An aspartate, acidic and able to accept hydrogen bonds, sits on a target helix that also presents isoleucine and alanine side chains and runs on into a polar loop. The target is a putative Se/S carrier protein-like domain-containing protein from Oscillospiraceae, possibly one domain of it, and the binder is a nanobody.

Target sequence: MMYYLLSFSSTHDGIATKMHLRNKFDFTILPTPREIHASCGISIRIHGEDIDSIIALLASLKLNSDRVQIYRIITENEKNVYEPIQKAPT

Starting nanobody: QVQLQESGGGLVQAGGSLRLSCAASGRTDNLVAMGWFRQAPGKEREFVTAIYTLGGYTNYADSVKGRFTISRDNAKNTAYLQMNSLKPEDTAVYYCAGRDASSAGRSGAFDYWGQGTQVTVSS

A model of the two together, with the target as the first chain:
């Protein structure tokens, strides 16, 4: 099963996102991995089959790419690698 | 409340290229995704690709990955589909589709549909 990680620039956005995911999607709250340079210390892991729907939800909340970042989680042996899935703003 | 108009369809030889456009008009401020579906004669309509307003995330059907590229001009509310290395099996009516913020969080829902544009790839 493939997973994605959401990271946030503020705790407020992380909590608001959690509230909107509740009762609609399965998710896990995790400490933000050290490899990710984010301001918020919590992250949300979601199932890969939900990625398109959750991206649409985040967009409907007006969260731009400065406020939420999305990573594909790639597990190699005992380590996770986090690959960004969205373009940096120009 | 959103109208979608496709253009750019036509006849092209196998191995050729074609670029489709989809202009969105009306109440587009809550349009969170634009994309394309296609339907060949006698077959079910199938997903081709979509682009989302959040960070330009894109999704492609496996059958078109590496050959098709979606992009969007947000100022013009227009999405583009560059189709390269076209094959006869790409022959279909291509429908532009749009996803409204009000349907966000529902699986796979697209709310707005264009009339379709024919793409024919000859061998």

Residues are numbered sequentially along each chain, not by an antibody scheme. Every structure and every effect on binding described here is computed, and none is measured.

At the outset, the binder's Tyr57 and Asn59 in CDR2 hydrogen bond to that aspartate, target Asp52, while its Tyr52 and Leu54 rest against target Ile55. CDR1 and CDR3 meet the helix around target Ala56, Ala59 and Ser60. Each step is made on, and compared with, the best design so far, called the template.

The first step swaps binder Asn59 to Asp and Ala101 to Ile, and predicted binding worsens sharply. Asn59 hydrogen bonds to target Asp52, so an aspartate there would set two negative charges together. Isoleucine also adds bulk where Ala101, in CDR3, meets target Ser60. Either could explain why the variant cannot be placed reliably.

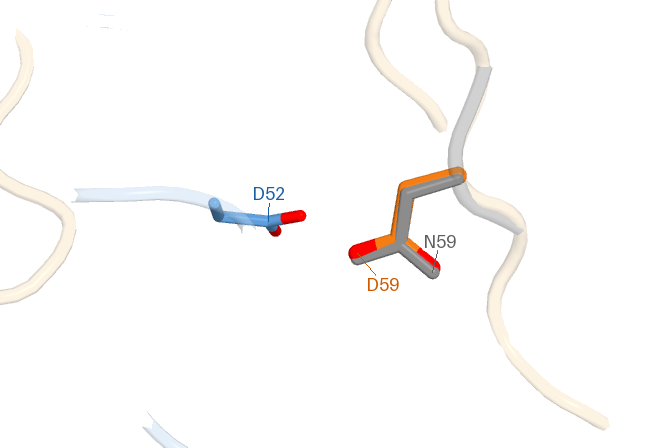
Binder Asn59 to Asp near target Asp52, with the variant laid onto the earlier pose, the old side chain gray, the new one orange and target residues blue. Each close-up shows one of several predicted models, with close polar atoms joined by dashes; the discussion ignores those that don't recur across predictions.

With binder Val32 to Ile, Gly56 to Asn and Ala101 to Ser, predicted affinity goes down. Val32, in CDR1, lies against target Ala56 and Ala59, Ala101 meets target Ser60, and Gly56, in CDR2, has no steady partner. Each swap enlarges its residue, but the variant's pose is uncertain and the contacts do not identify a cause.

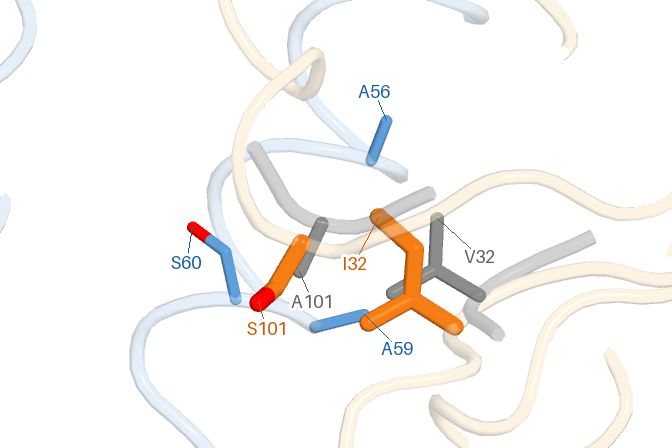
Binder Val32 to Ile and Ala101 to Ser, with target Ala56, Ala59 and Ser60.

A variant carrying only Arg99 to Lys, in CDR3, should bind less tightly than the template. Arg99 leans on target Ala56, and no dependable pose emerges with lysine. Since both residues are positive, the loss may reflect arginine's longer reach or its broad, flat guanidinium group.

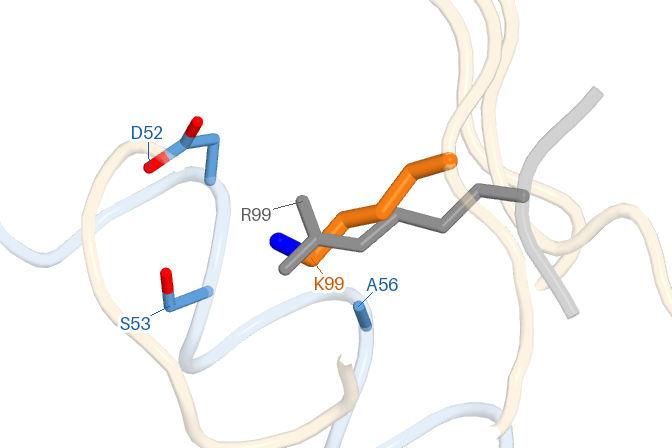
Binder Arg99 to Lys, with target Asp52, Ser53 and Ala56.

Swapping binder Asp29 to Tyr, Tyr52 to Ile and Tyr57 to Arg makes the computed verdict much worse. Asp29, in CDR1, only grazes target Lys62, but the tyrosines are central. Tyr52 covers target Asp52 and Ile55, while Tyr57 touches target Ile51, Ile55 and Ile85 and hydrogen bonds to the aspartate. Removing both rings plausibly accounts for the unresolved pose, though the swaps cannot be separated.

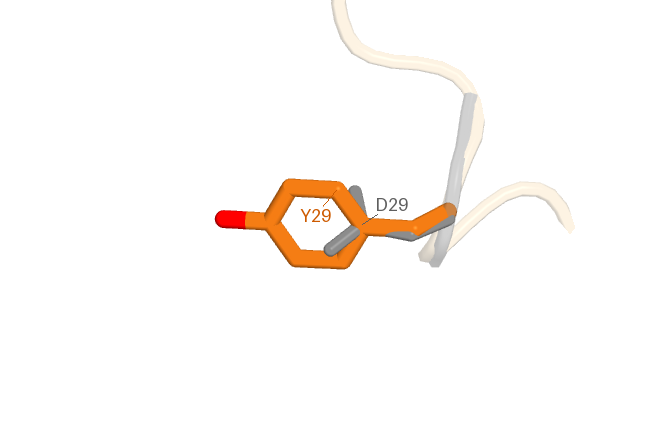
Binder Asp29 to Tyr, with the variant laid onto the earlier pose and no target residue near enough to draw.

For binder Tyr52 to Asn alone, predicted affinity falls steeply. The contacts with target Asp52 and Ile55 give way to an uncertain placement. Asparagine can still form hydrogen bonds, so what it lacks is probably the broad ring face that covers the helix.

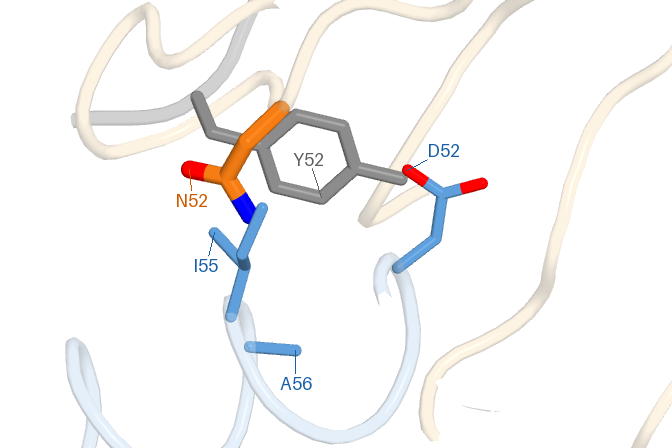
Binder Tyr52 to Asn, with target Asp52, Ile55 and Ala56.

The binder with Asp29 to Gln, Val32 to Leu and Tyr52 to Asn should bind far less tightly than the template. It has no settled pose. Because Asn52 is already costly alone, this says little about glutamine near target Lys62 or leucine against target Ala56 and Ala59, except that they do not rescue it.

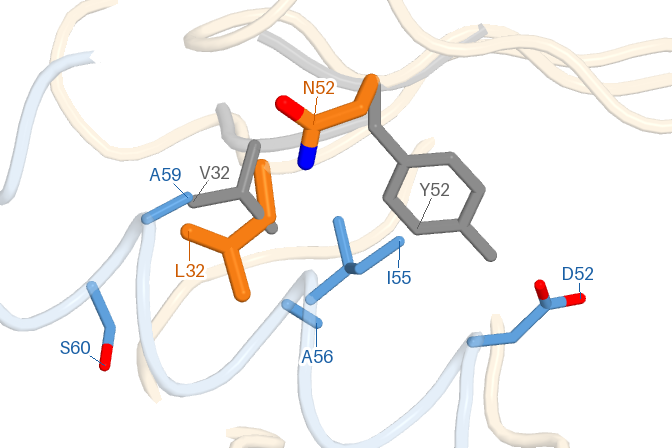
Binder Tyr52 to Asn and Val32 to Leu, laid onto the earlier pose, with target Asp52, Ile55, Ala56, Ala59 and Ser60.

Pairing binder Val32 to Ile with Gly56 to Asn worsens predicted binding greatly. Val32's fit against target Ala56 and Ala59 is again replaced by an uncertain pose. This repeats the second step without Ser101 and fares worse, which hints that serine opposite target Ser60 softens the loss.

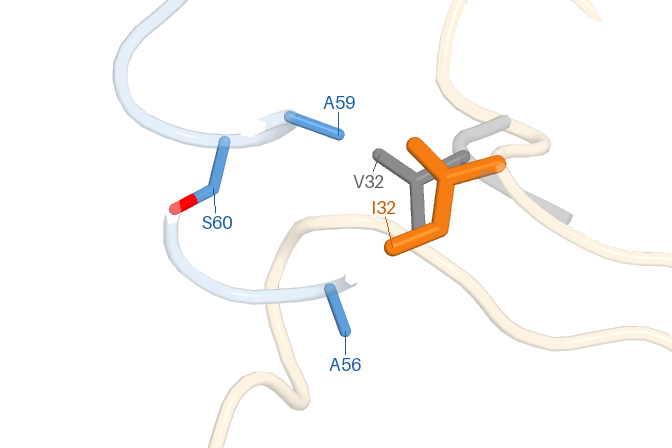
Binder Val32 to Ile, with target Ala56, Ala59 and Ser60.

With binder Gly55 to Leu, Gly56 to Asn and Ala101 to Ser, predicted affinity goes up. Gly55, in CDR2, only skims target Ser65, Gln86 and Lys87, whereas leucine settles against target Ser65, Ile70 and Ile85. Asn56 brushes target Gln86, and Ser101 keeps the contact with target Ser60. New nonpolar burial by leucine is an attractive explanation, although no variant tests it alone. All three swaps enter the template.

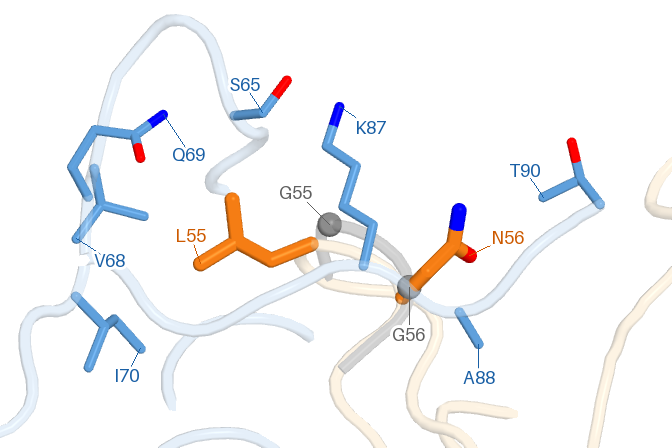
Binder Gly55 to Leu and Gly56 to Asn, with target residues including Ser65, Val68, Ile70 and Lys87.

A variant with binder Asn56 to Ser, Tyr57 to Lys and Asn59 to Leu is expected to bind much less tightly than this template. Asn56 has only a marginal contact, but Tyr57 and Asn59 both hydrogen bond to target Asp52. Leucine's side chain cannot do so, and lysine is a poor substitute for a ring among the target's isoleucines. These changes together may be why no clear pose forms.

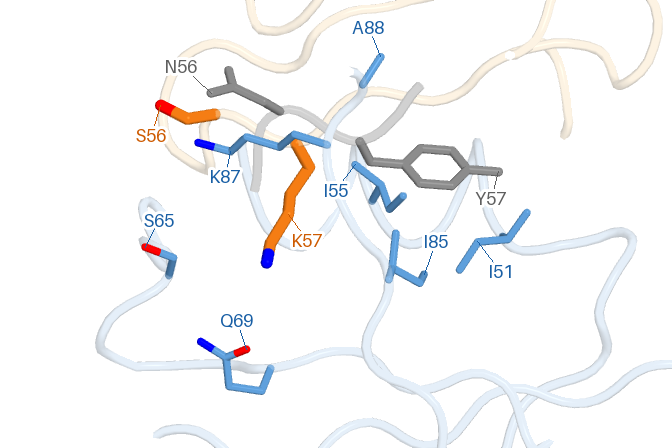
Binder Tyr57 to Lys and Asn56 to Ser, with target residues including Ile51, Ile55, Ile85 and Lys87.

The computed verdict on binder Tyr52 to Glu is a large loss. The ring now spans target Asp52, Ile55 and Ala56, and the glutamate variant has no trustworthy placement. Besides removing that cover, the swap would bring a negative charge up to an acidic and nonpolar patch.

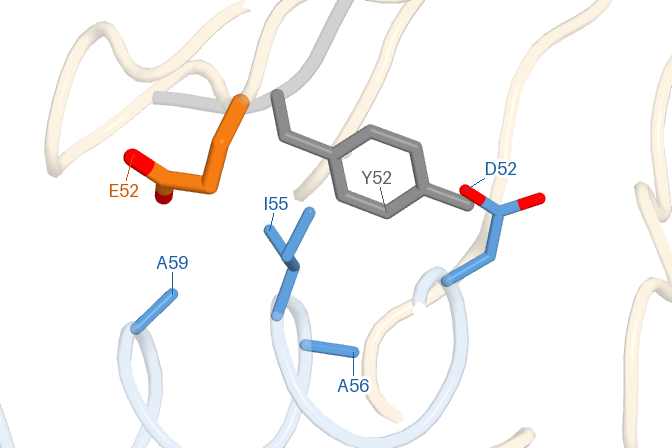
Binder Tyr52 to Glu, with target Asp52, Ile55, Ala56 and Ala59.

Predicted affinity rises with binder Ser107 to Arg, in CDR3. Serine hardly reaches target Ser53, while arginine extends to lie against target Phe25 and form a salt bridge with target Asp50. This swap is made alone, so the gain is its own, probably because a long, positive side chain suits the acidic start of the helix. Arg107 is carried forward.

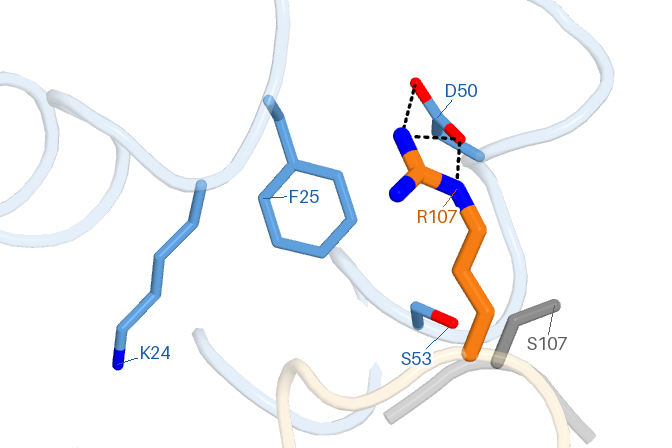
Binder Ser107 to Arg, with target Lys24, Phe25, Asp50 and Ser53.

Combining binder Leu55 to Trp, Tyr57 to Arg and Arg99 to His should weaken binding severely relative to the template. The pose becomes indeterminate. Tryptophan may crowd the space that leucine fills among target Ser65, Ile70, Ile85 and Gln86. The variant also gives up Tyr57's ring and hydrogen bond and shortens the residue over target Ala56, so the blame cannot be apportioned.

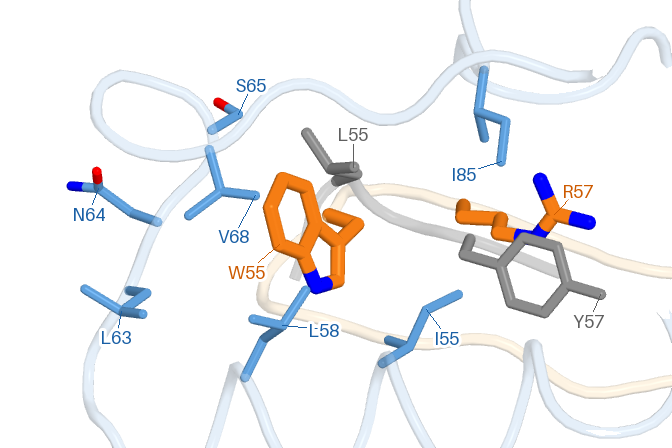
Binder Leu55 to Trp and Tyr57 to Arg, with target residues including Ile55, Leu58, Ser65, Val68 and Ile85.

With binder Tyr52 to Ser and Gly108 to Arg, modelled binding worsens markedly. Serine retains a hydroxyl but cannot cover target Asp52, Ile55 and Ala56 as the ring does. Gly108, in CDR3, sits just within reach of target Ser53 and may have no room for arginine. The variant is not placed with any certainty, and either swap could be responsible.

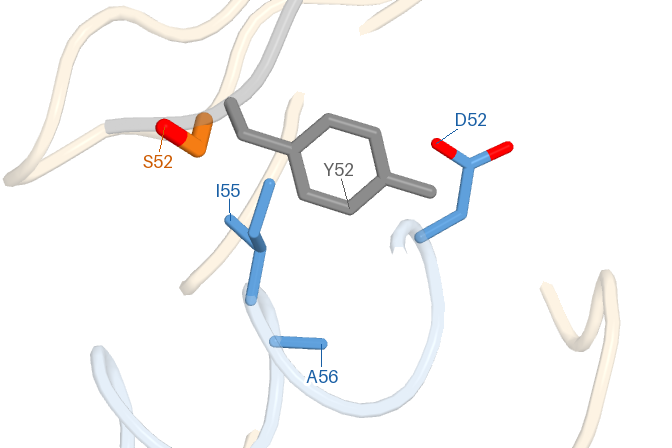
Binder Tyr52 to Ser, with target Asp52, Ile55 and Ala56.

For binder Val32 to Ile together with Ile51 to Gly, predicted affinity goes up. Ile32 meets target Ala56 and Ala59 just as valine does, and binder position 51, in CDR2, has no steady target contact before or after. The differences lie elsewhere. Binder Leu54 leaves target Ile55 and Leu58 for Lys62 and Leu63 and gains a backbone-to-backbone hydrogen bond with target Ser65, while binder Tyr52 loses contact with target Asp52.

Glycine may free CDR2 to settle differently, but neither swap is isolated. Ile32 also appears in two earlier losing variants, so its value may depend on its surroundings. Both swaps join the template.

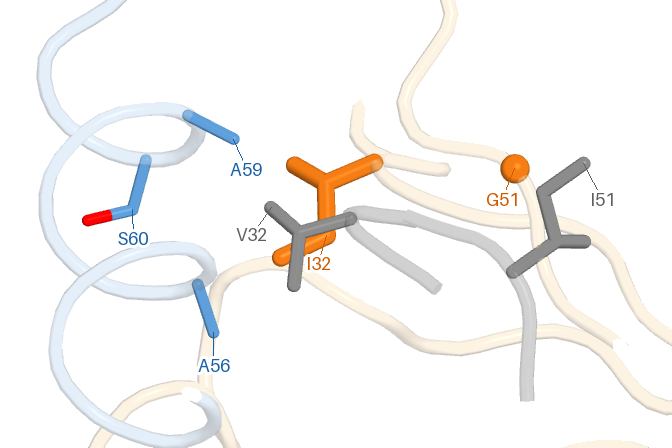
Binder Val32 to Ile and Ile51 to Gly, with target Ala56, Ala59 and Ser60.

The variant with binder Tyr52 to Phe, Leu54 to Ala and Arg106 to Trp should bind far less tightly than the template. Phenylalanine preserves a ring for target Ile55 and Ala56, but alanine removes most of the side chain lying along target Lys62, Leu63 and Asn64. Tryptophan adds bulk in CDR3 where Arg106 only grazes target Ser53. With no reliable pose, the cause stays open.

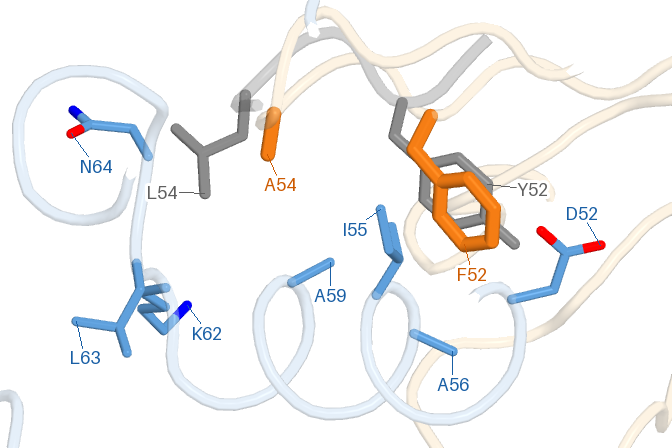
Binder Leu54 to Ala and Tyr52 to Phe, with target residues including Ile55, Ala56, Lys62, Leu63 and Asn64.

Binder Tyr52 to Gly brings a steep decline in predicted binding. The position loses its hold on target Ile55 and Ala56, and the nanobody shifts. Binder Ile32 leaves target Ala59, and binder Leu54 leaves target Lys62 and Leu63. Binder Leu54 and Asn56 gain backbone hydrogen bonds to target Ala88 and Gln86, respectively, and binder Tyr57 reaches target Ile51, but these do not compensate. The ring appears to hold the surrounding loops in register.

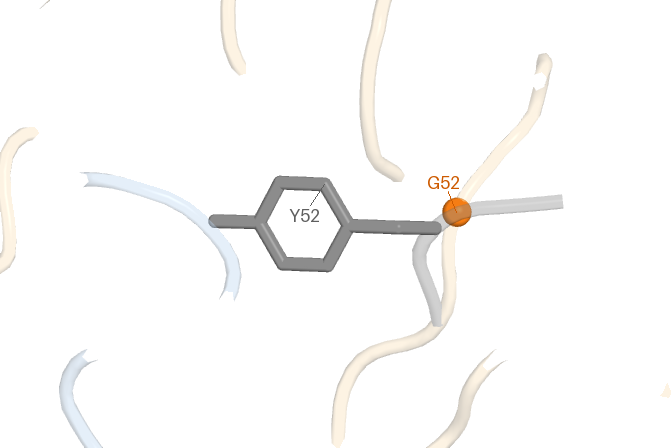
Binder Tyr52 to Gly, with the old binder laid onto the new pose and no target residue near enough to draw.

With binder Tyr52 to Phe and Ala104 to Phe, predicted affinity goes down. Phe52 keeps target Ile55 and Ala56 and adds Ala59, while Phe104, in CDR3, trades target Ala56 for Ser60. Binder Asn30 gains a hydrogen bond to target Lys62, but binder Leu54 slips off target Leu63. Target Asp52 loses both its salt bridge with binder Arg99 and its hydrogen bond from the backbone of binder Gly108. Bulk at position 104 may displace CDR3, though the missing tyrosine hydroxyl could also matter.

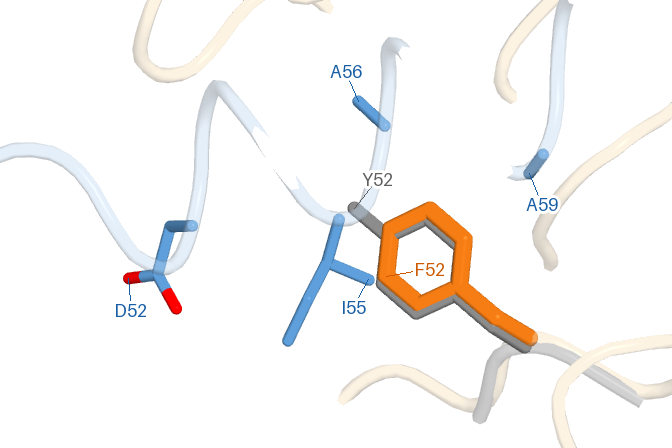
Binder Tyr52 to Phe, with target Asp52, Ile55, Ala56 and Ala59.

The best design overall is therefore the template carrying Ile32, Gly51, Leu55, Asn56, Ser101 and Arg107. It is predicted to bind far better than the starting nanobody, and its interface is modelled with confidence.

Best design: QVQLQESGGGLVQAGGSLRLSCAASGRTDNLIAMGWFRQAPGKEREFVTAGYTLLNYTNYADSVKGRFTISRDNAKNTAYLQMNSLKPEDTAVYYCAGRDSSSAGRRGAFDYWGQGTQVTVSS

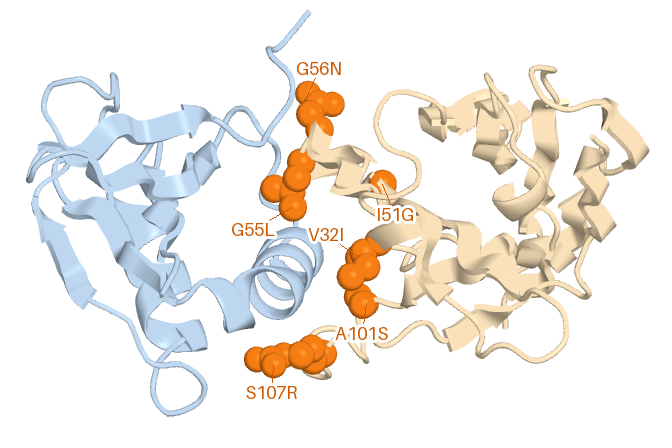
The whole final complex, with the target pale blue, the binder pale orange and side chains that differ from the start as orange spheres.

The predictions favor a binder that covers the nonpolar face of the helix. Binder Tyr52 lies over target Ile55 and Ala56, and Tyr57 over target Ile55 and Ile85. Leucine suits binder position 54, along target Lys62 to Asn64, and position 55, which in the best design rests on target Ile55, Leu58 and Ala59. The CDR2 backbone adds hydrogen bonds to target Ser65, Gln86 and Lys87. Binder Ile32, accompanied by Gly51, meets the helix alanines, and the small Ser101 and Ala104 fit against target Ser60 and Ala56.

At the acidic end of the helix, the predictions favor arginine and backbone hydrogen bonding. Binder Arg99 forms a salt bridge with target Asp52, the backbone of binder Gly108 bonds to the same aspartate, and binder Arg107 ends up hydrogen bonded to the backbone of target Glu49. They most clearly disfavor losing the ring at binder position 52, and they also count against lysine at 99. On the weaker evidence of combined swaps, they argue against acidic residues facing target Asp52, a charged replacement for binder Tyr57, a shortened Leu54, and bulky residues at binder positions 101, 104 and 108.